# Designing a minibinder for a HicB family antitoxin

The target is a type II toxin-antitoxin system HicB family antitoxin from Trebonia sp.

Target sequence: METTTYSALCERAGRWWTIRVPQVDGLTAQVRSLDQAEIVTRQSIARFLGIPPESIRVEVIPDAPAPVARALQARHAARQAAHAAGQATRAALEALAREGCPFHDAATLLGLTPAEIDHYGPAEAAMPGLRDDSGSLETAGQ

Starting binder: SAEEELREALRRIKRRAMEAVRRALSPGGGAFSPEEREALLREIERAFEREIERIIRAWRRFRRR

Predicted structure:
Amino acid sequence: METTTYSALCERAGRWWTIRVPQVDGLTAQVRSLDQAEIVTRQSIARFLGIPPESIRVEVIPDAPAPVARALQARHAARQAAHAAGQATRAALEALAREGCPFHDAATLLGLTPAEIDHYGPAEAAMPGLRDDSGSLETAGQ
Amino acid sequence: SAEEELREALRRIKRRAMEAVRRALSPGGGAFSPEEREALLREIERAFEREIERIIRAWRRFRRR
């Protein structure tokens, strides 16, 4: 199932939360409590764009006191960077494996922490021959 | 060459990561001043650059053996 994620930016305005959806120009909504924000936003997007609600994923982002907002935004950015670091680690391990480097030696060369070794390990089962990482047993290879 | 392929893969990962981090720090999410945002982006980019060079040095060390 294909889904698209939209952001429901919620700001307090009197007794209401006003919702803006940056990805959809002109769409606003209001709710009395944040627990309704996801449902109301999904329905509003579906009606506004004429798409099935099942294809819509909503992330509710409330306007928070500044220290909380800084922490939330920083944690989101850190997750993106950590994801990329994992991708880089996998690429390096794959490249070393293609050159015949056993996993334990590759881990030492890259300075992996014990947690990273647990995460990336056991796939070290020596591949029959030098193979690509795309999931199959190897034929002759690089 | 295998080193060039690895370097390019790491550069692509860095580029996509910097786009994602910039979006995560965008003004719509709003807690950082423009100056703070650019400083954080610069620091994160430098960290990626250092990591790429560390990986390439490890690769070269393996190849020399």
């Amino acid at each position: 199932m294909e889904t698209t994620t939209y952001s429901a930016l919620c700001e307090r305005a009197g007794r209401w939360w006003t919702i803006r959806v940056p990805q959809v120009d002109g769409l606003t909504a209001q709710v009395r409590s944040l627990d309704q924000a996801e449902i109301v936003t999904r329905q509003s997007i579906a009606r506004f764009l004429g798409i099935p609600p099942e294809s819509i994923r909503v992330e509710v982002i409330p306007d928070a006191p500044a220290p909380v907002a800084r922490a939330l935004q920083a944690r989101h950015a850190a997750r993106q960077a950590a994801h990329a670091a994992g991708q880089a680690t996998r690429a390096a391990l794959e490249a070393l494996a293609r050159e015949g480097c056993p996993f334990h030696d590759a881990a030492t060369l890259l300075g992996l922490t014990p947690a990273e070794i647990d995460h990336y390990g056991p796939a070290e089962a020596a591949m029959p021959g030098l193979r690509d990482d795309s999931g199959s047993l190897e034929t002759a290879g690089q | 060459s295998a080193e060039e392929e690895l370097r390019e893969a790491l550069r692509r990962i860095k580029r996509r990561a910097m786009e994602a981090v910039r979006r995560a720090l965008s003004p719509g999410g709003g807690a950082f001043s423009p100056e703070e945002r650019e400083a954080l982006l610069r620091e994160i980019e430098r960290a990626f650059e250092r990591e790429i060079e560390r990986i390439i040095r490890a690769w070269r060390r393996f190849r020399r053996r």

All structures and binding outcomes here are computed predictions, not measurements.

## Design 1: F32E

Mutating the binder's F32 to glutamate is strongly disfavored by the calculation. In the starting design, this loop phenylalanine rests against target R70 and Q73, while the mutant cannot be placed reliably on the target. Glutamate might seem a natural partner for arginine, but the result suggests that a broad, nonpolar ring suits these long side chains better. The starting design remains the current lead.

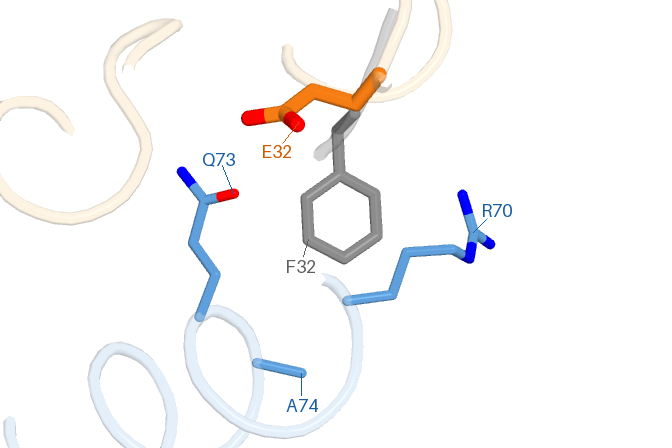
F32E, laid onto the earlier pose near target R70, Q73 and A74, with the old side chain gray, the new one orange and target residues blue. These views use one predicted model apiece and draw its polar contacts as dashes; the description keeps to bonds found in a majority of the models.

## Design 2: R64A

The predicted effect of R64A is positive. Position 64, at the end of the binder's second helix, has no stable contact with the target as either residue. Its neighbor R63, however, gains a salt bridge to target E99, so the benefit may be indirect. This design becomes the current lead.

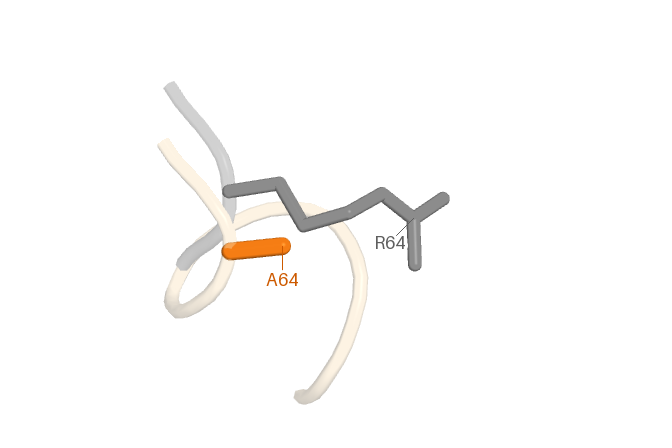
R64A, with no target residue close enough to be drawn.

## Design 3: A24I, P27A and W59F

This design is expected to be a stronger binder. In the first helix, I24 keeps alanine's contacts with target H76 and A77 and also reaches Q80, although binder L25 loses target A77. In the loop, P27 only grazes the target, whereas A27 forms a backbone hydrogen bond to target Q73. In the second helix, F59 meets target A95, L96 and E99, just as tryptophan does.

Fuller packing and a less constrained loop may both help, but their contributions cannot be separated. All three mutations are carried forward.

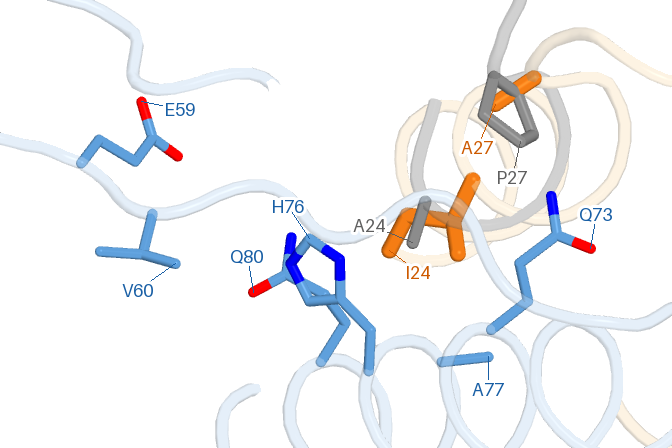
A24I and P27A with target residues including Q73, H76, A77 and Q80.

## Design 4: I24H, A27G and R54P

Together, these mutations have a strongly negative predicted effect. No reliable bound arrangement emerges, so only the old contacts offer clues. Histidine puts a polar ring where I24 meets target H76, A77 and Q80. Glycine may loosen the loop that bonds to target Q73. Proline is likely to distort the second helix, where R54 donates a hydrogen bond to the backbone of target L110. Any of these could be responsible, and none is kept.

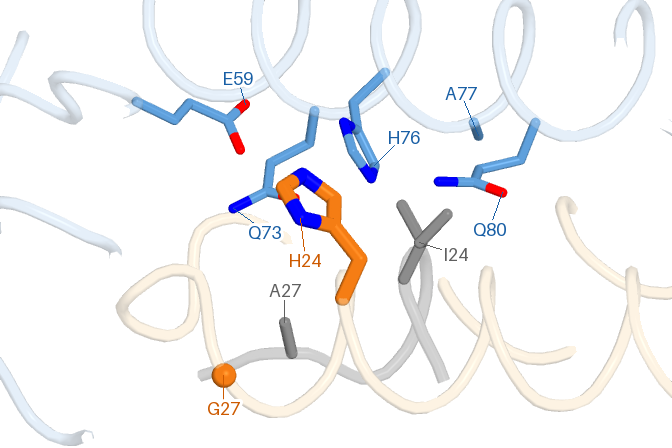
I24H and A27G near target Q73, H76, A77 and Q80.

## Design 5: F48L and I55T

The calculation strongly disfavors this pair. Both positions lie in the second helix. F48 covers target A81 and A84, but leucine makes no lasting contact. T55 still touches target L110, though with a smaller, more polar side chain. Binder R54 loses its hydrogen bond to that residue, while binder L25 regains target A77. A surface of small alanines may need large nonpolar partners to reach it. The current lead stands.

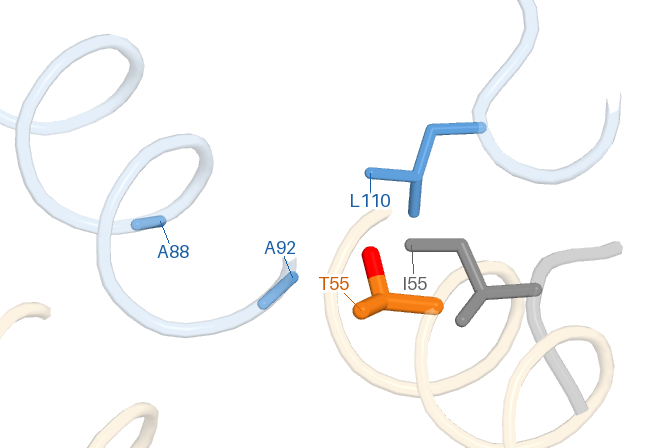
I55T with target A88, A92 and L110.

## Design 6: I13Y, A20S and F32Q

A much weaker binder is expected from this combination, which has no dependable modelled position on the target. In the current lead's first helix, I13 contacts target A84 and Q87, and A20 brushes target Q80. In the loop, F32 lies against target R70. Each replacement adds polarity. Losing the F32 ring is a plausible cause, given F32E, but the other mutations may share the blame. All are discarded.

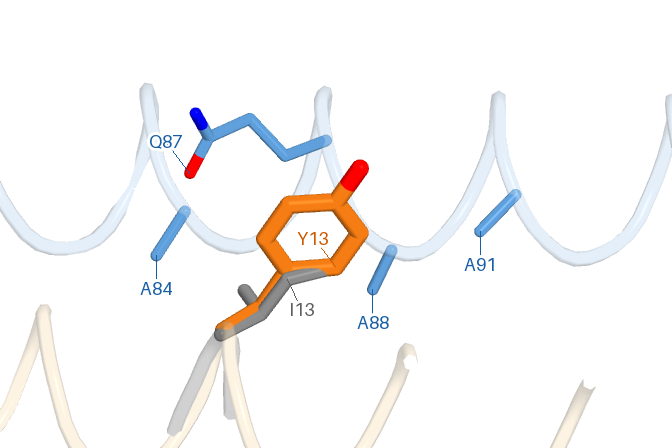
I13Y, laid onto the earlier pose near target A84, Q87, A88 and A91.

## Design 7: I13Y

On its own, I13Y has a negative predicted effect. Tyrosine keeps the contact with target Q87 but loses A84, and a new contact between binder V21 and target A77 does not compensate. The long ring probably fits this spot less well than branched isoleucine, which stays. The loss is milder than in design 6, so A20S, F32Q or both appear to add harm there.

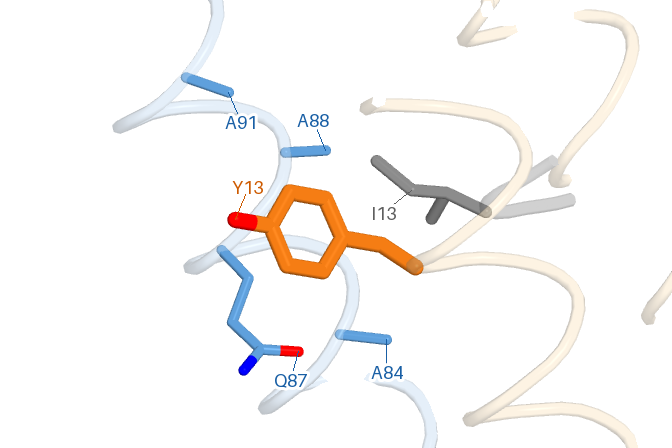
I13Y with target A84, Q87, A88 and A91.

## Design 8: L25F, F48E and F62L

These mutations are disfavored by the calculation. F25, in the first helix, improves on leucine's faint contacts with target Q73 and A77 and adds a backbone hydrogen bond to Q73, but binder I24 loses target A77. E48 only skims target A84, bringing a charge to alanines that cannot pair with it. Near the end of the second helix, L62 retains target L96, E99 and C101 but gives up G100 and L109. Losing these aromatic rings plausibly outweighs any gain at position 25, and the current lead is unchanged.

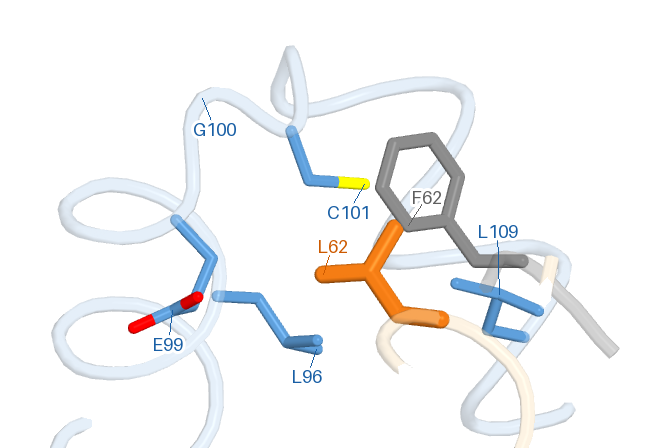
F62L with target L96, E99, G100, C101 and L109.

## Design 9: L6F and I24H

The predicted effect is strongly negative, and the binder's placement becomes uncertain. L6, early in the first helix, sits against target A91 and A95, where a rigid ring may not fit. I24H again replaces the nonpolar group facing target H76, A77 and Q80. Its presence in design 4 as well makes it a suspect, but it is never tested alone. Neither mutation is adopted.

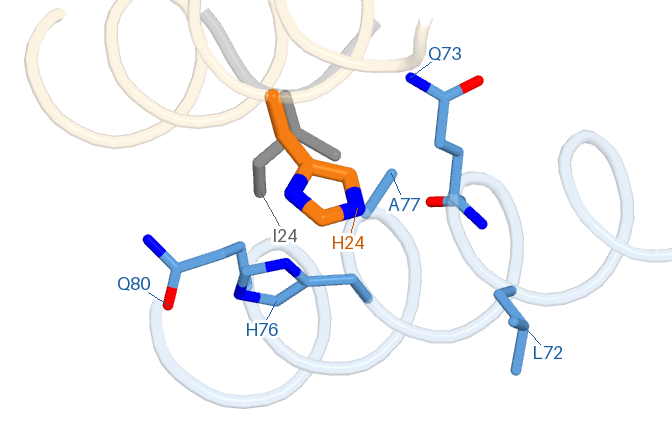
I24H, laid onto the earlier pose near target H76, A77 and Q80.

## Design 10: E51L and F62W

This pair is favored by the calculation. Glutamate at position 51, in the second helix, makes no persistent contact, whereas leucine reaches target A85. W62 keeps phenylalanine's contacts with target L96, E99, G100, C101 and L109 and extends to P102. It also forms a hydrogen bond to the backbone of target E99, which phenylalanine's ring cannot do.

Elsewhere, binder I55 gains target A88 and A92, binder L25 regains target A77, and binder R54 loses its hydrogen bond. Broader nonpolar coverage is a likely explanation, though neither mutation can be credited alone. Both enter the current lead.

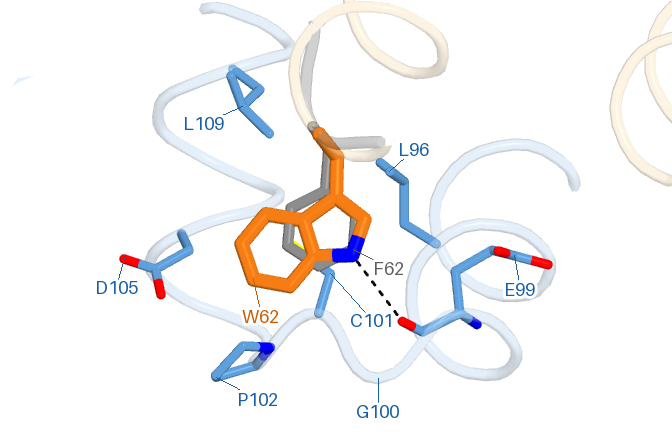
F62W, with the old binder laid onto the new pose, near target L96, E99, G100, C101, P102 and L109.

## Design 11: E36Q and R54E

The predicted effect here is neutral. Glutamine at position 36, in the second helix, trades a salt bridge with target R70 for a glancing touch, and binder A31 also loses its contacts with that arginine. R54 is now only marginally in contact with target L110, and E54 has no regular partner. Neither original charge appears essential, but the current lead stays.

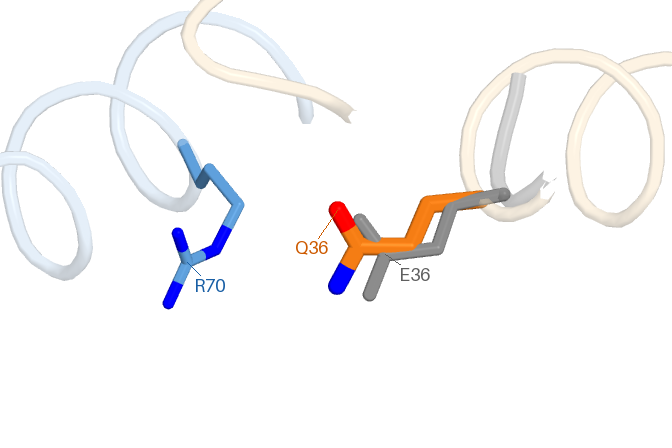
E36Q with target R70.

## Design 12: E36R

Reversing the charge at position 36 leaves predicted binding about the same. The salt bridge to target R70 disappears, as does the contact between binder L6 and target A91. As design 11 also suggests, this bridge seems to contribute little, perhaps because water competes for the charges. E36 is retained.

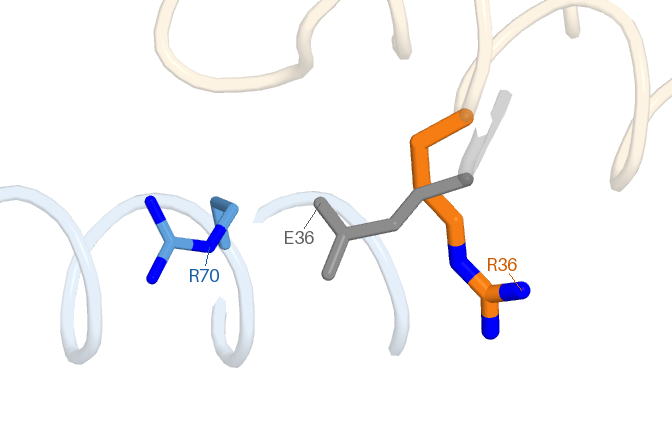
E36R with target R70.

## Design 13: L10A and F59H

The calculation neither favors nor disfavors this pair. A10, in the first helix, loses leucine's contact with target A88. H59 loses target A95 and only brushes L96 and E99. Meanwhile, binder I13 picks up target A88, and binder R54 recovers its hydrogen bond to target L110. These adjustments may offset the losses. The mutations are not carried forward.

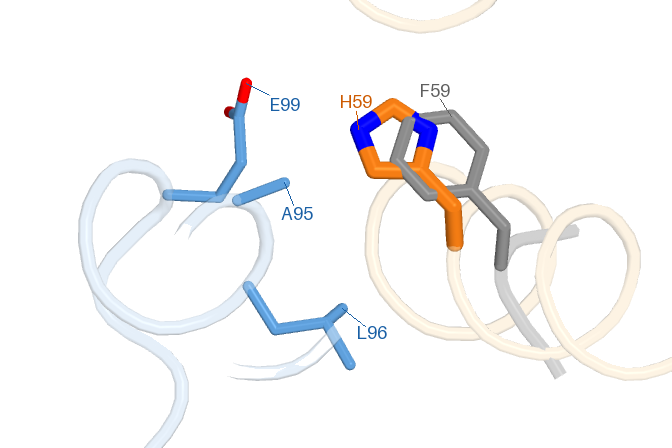
F59H with target A95, L96 and E99.

## Design 14: I13A

With I13A, the design is expected to be a weaker binder. Alanine no longer reaches target A84 or Q87. Binder L6 also loses target A91, while binder F48 gains target A85. Since both alanine and tyrosine are disfavored, position 13 appears to need a nonpolar side chain of intermediate size. Isoleucine remains.

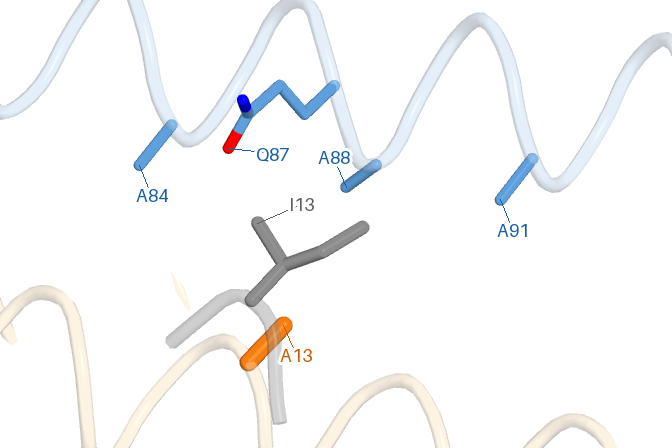
I13A with target A84, Q87, A88 and A91.

## Design 15: K14F

K14F has little predicted effect. The lysine, in the first helix, has no consistent target contact, while phenylalanine reaches target A84 and A88. The contacts do not explain why this brings no gain, though binder neighbors already cover both alanines. The current lead keeps K14.

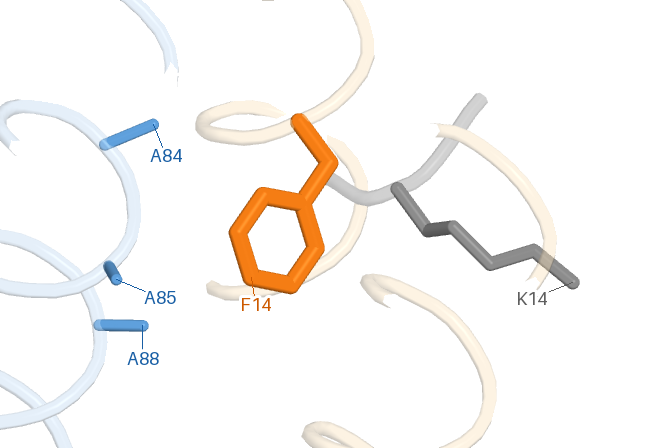
K14F with target A84, A85 and A88.

## Design 16: R54I and R63V

This design is expected to bind about as well as the current lead. I54, like arginine, makes only slight contact with target L110. V63 stays against target E99 but cannot form a salt bridge. That bridge therefore seems dispensable here, which cautions against using it to explain design 2. Neither mutation is kept.

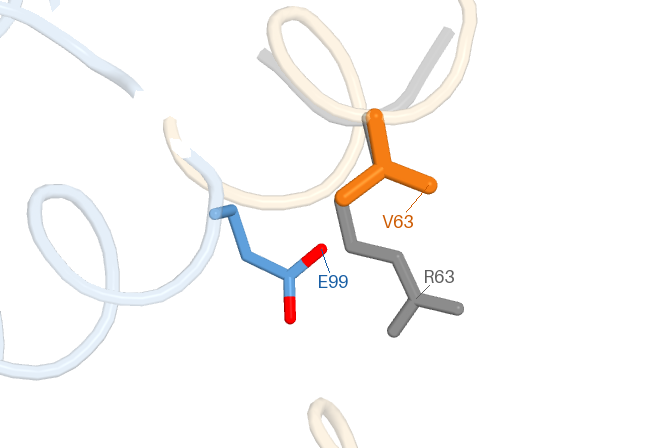
R63V with target E99.

## The final design

The best overall is design 10, which carries A24I, P27A, E51L, W59F, F62W and R64A. It is expected to be a much stronger binder than the starting design, and its interface is modelled with confidence.

Final binder: SAEEELREALRRIKRRAMEAVRRILSAGGGAFSPEEREALLREIERAFERLIERIIRAFRRWRAR

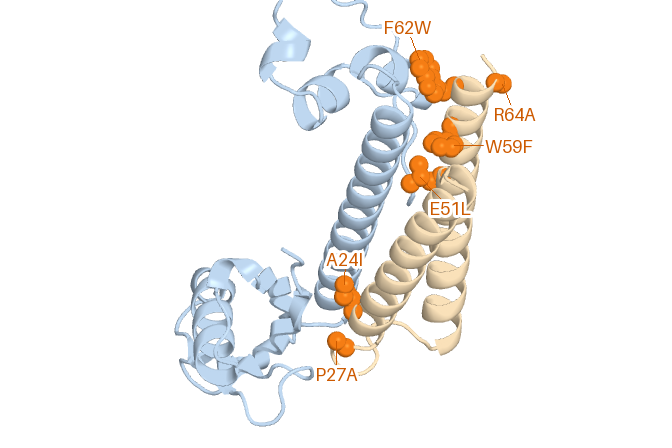
The final complex, with the target pale blue, the binder pale orange and side chains that differ from the start as orange spheres.

## What this target wants

The predictions favor nonpolar side chains fitted along the target's alanine-rich helical surface. The clearest evidence, from single mutations, supports binder F32 against target R70 and a medium-sized residue, I13, against target A84 and Q87.

Combined mutations suggest further preferences. On the binder, these are I24 facing target H76, A77 and Q80, a loop A27 bonding to target Q73, and F48, L51 and I55 covering the target alanines from A81 to A92. They also include a large aromatic, W62, beside target L96, L109 and the loop after E99.

The predictions argue against glutamate at binder position 32 and against alanine or tyrosine at 13. Less certainly, they disfavor histidine at 24, proline at 54, and smaller or more polar residues at 48, 55 and 62. Binder positions 10, 14 and 59 tolerate the changes made, and the charges at 36, 54 and 63 appear to matter less than well-fitted nonpolar packing.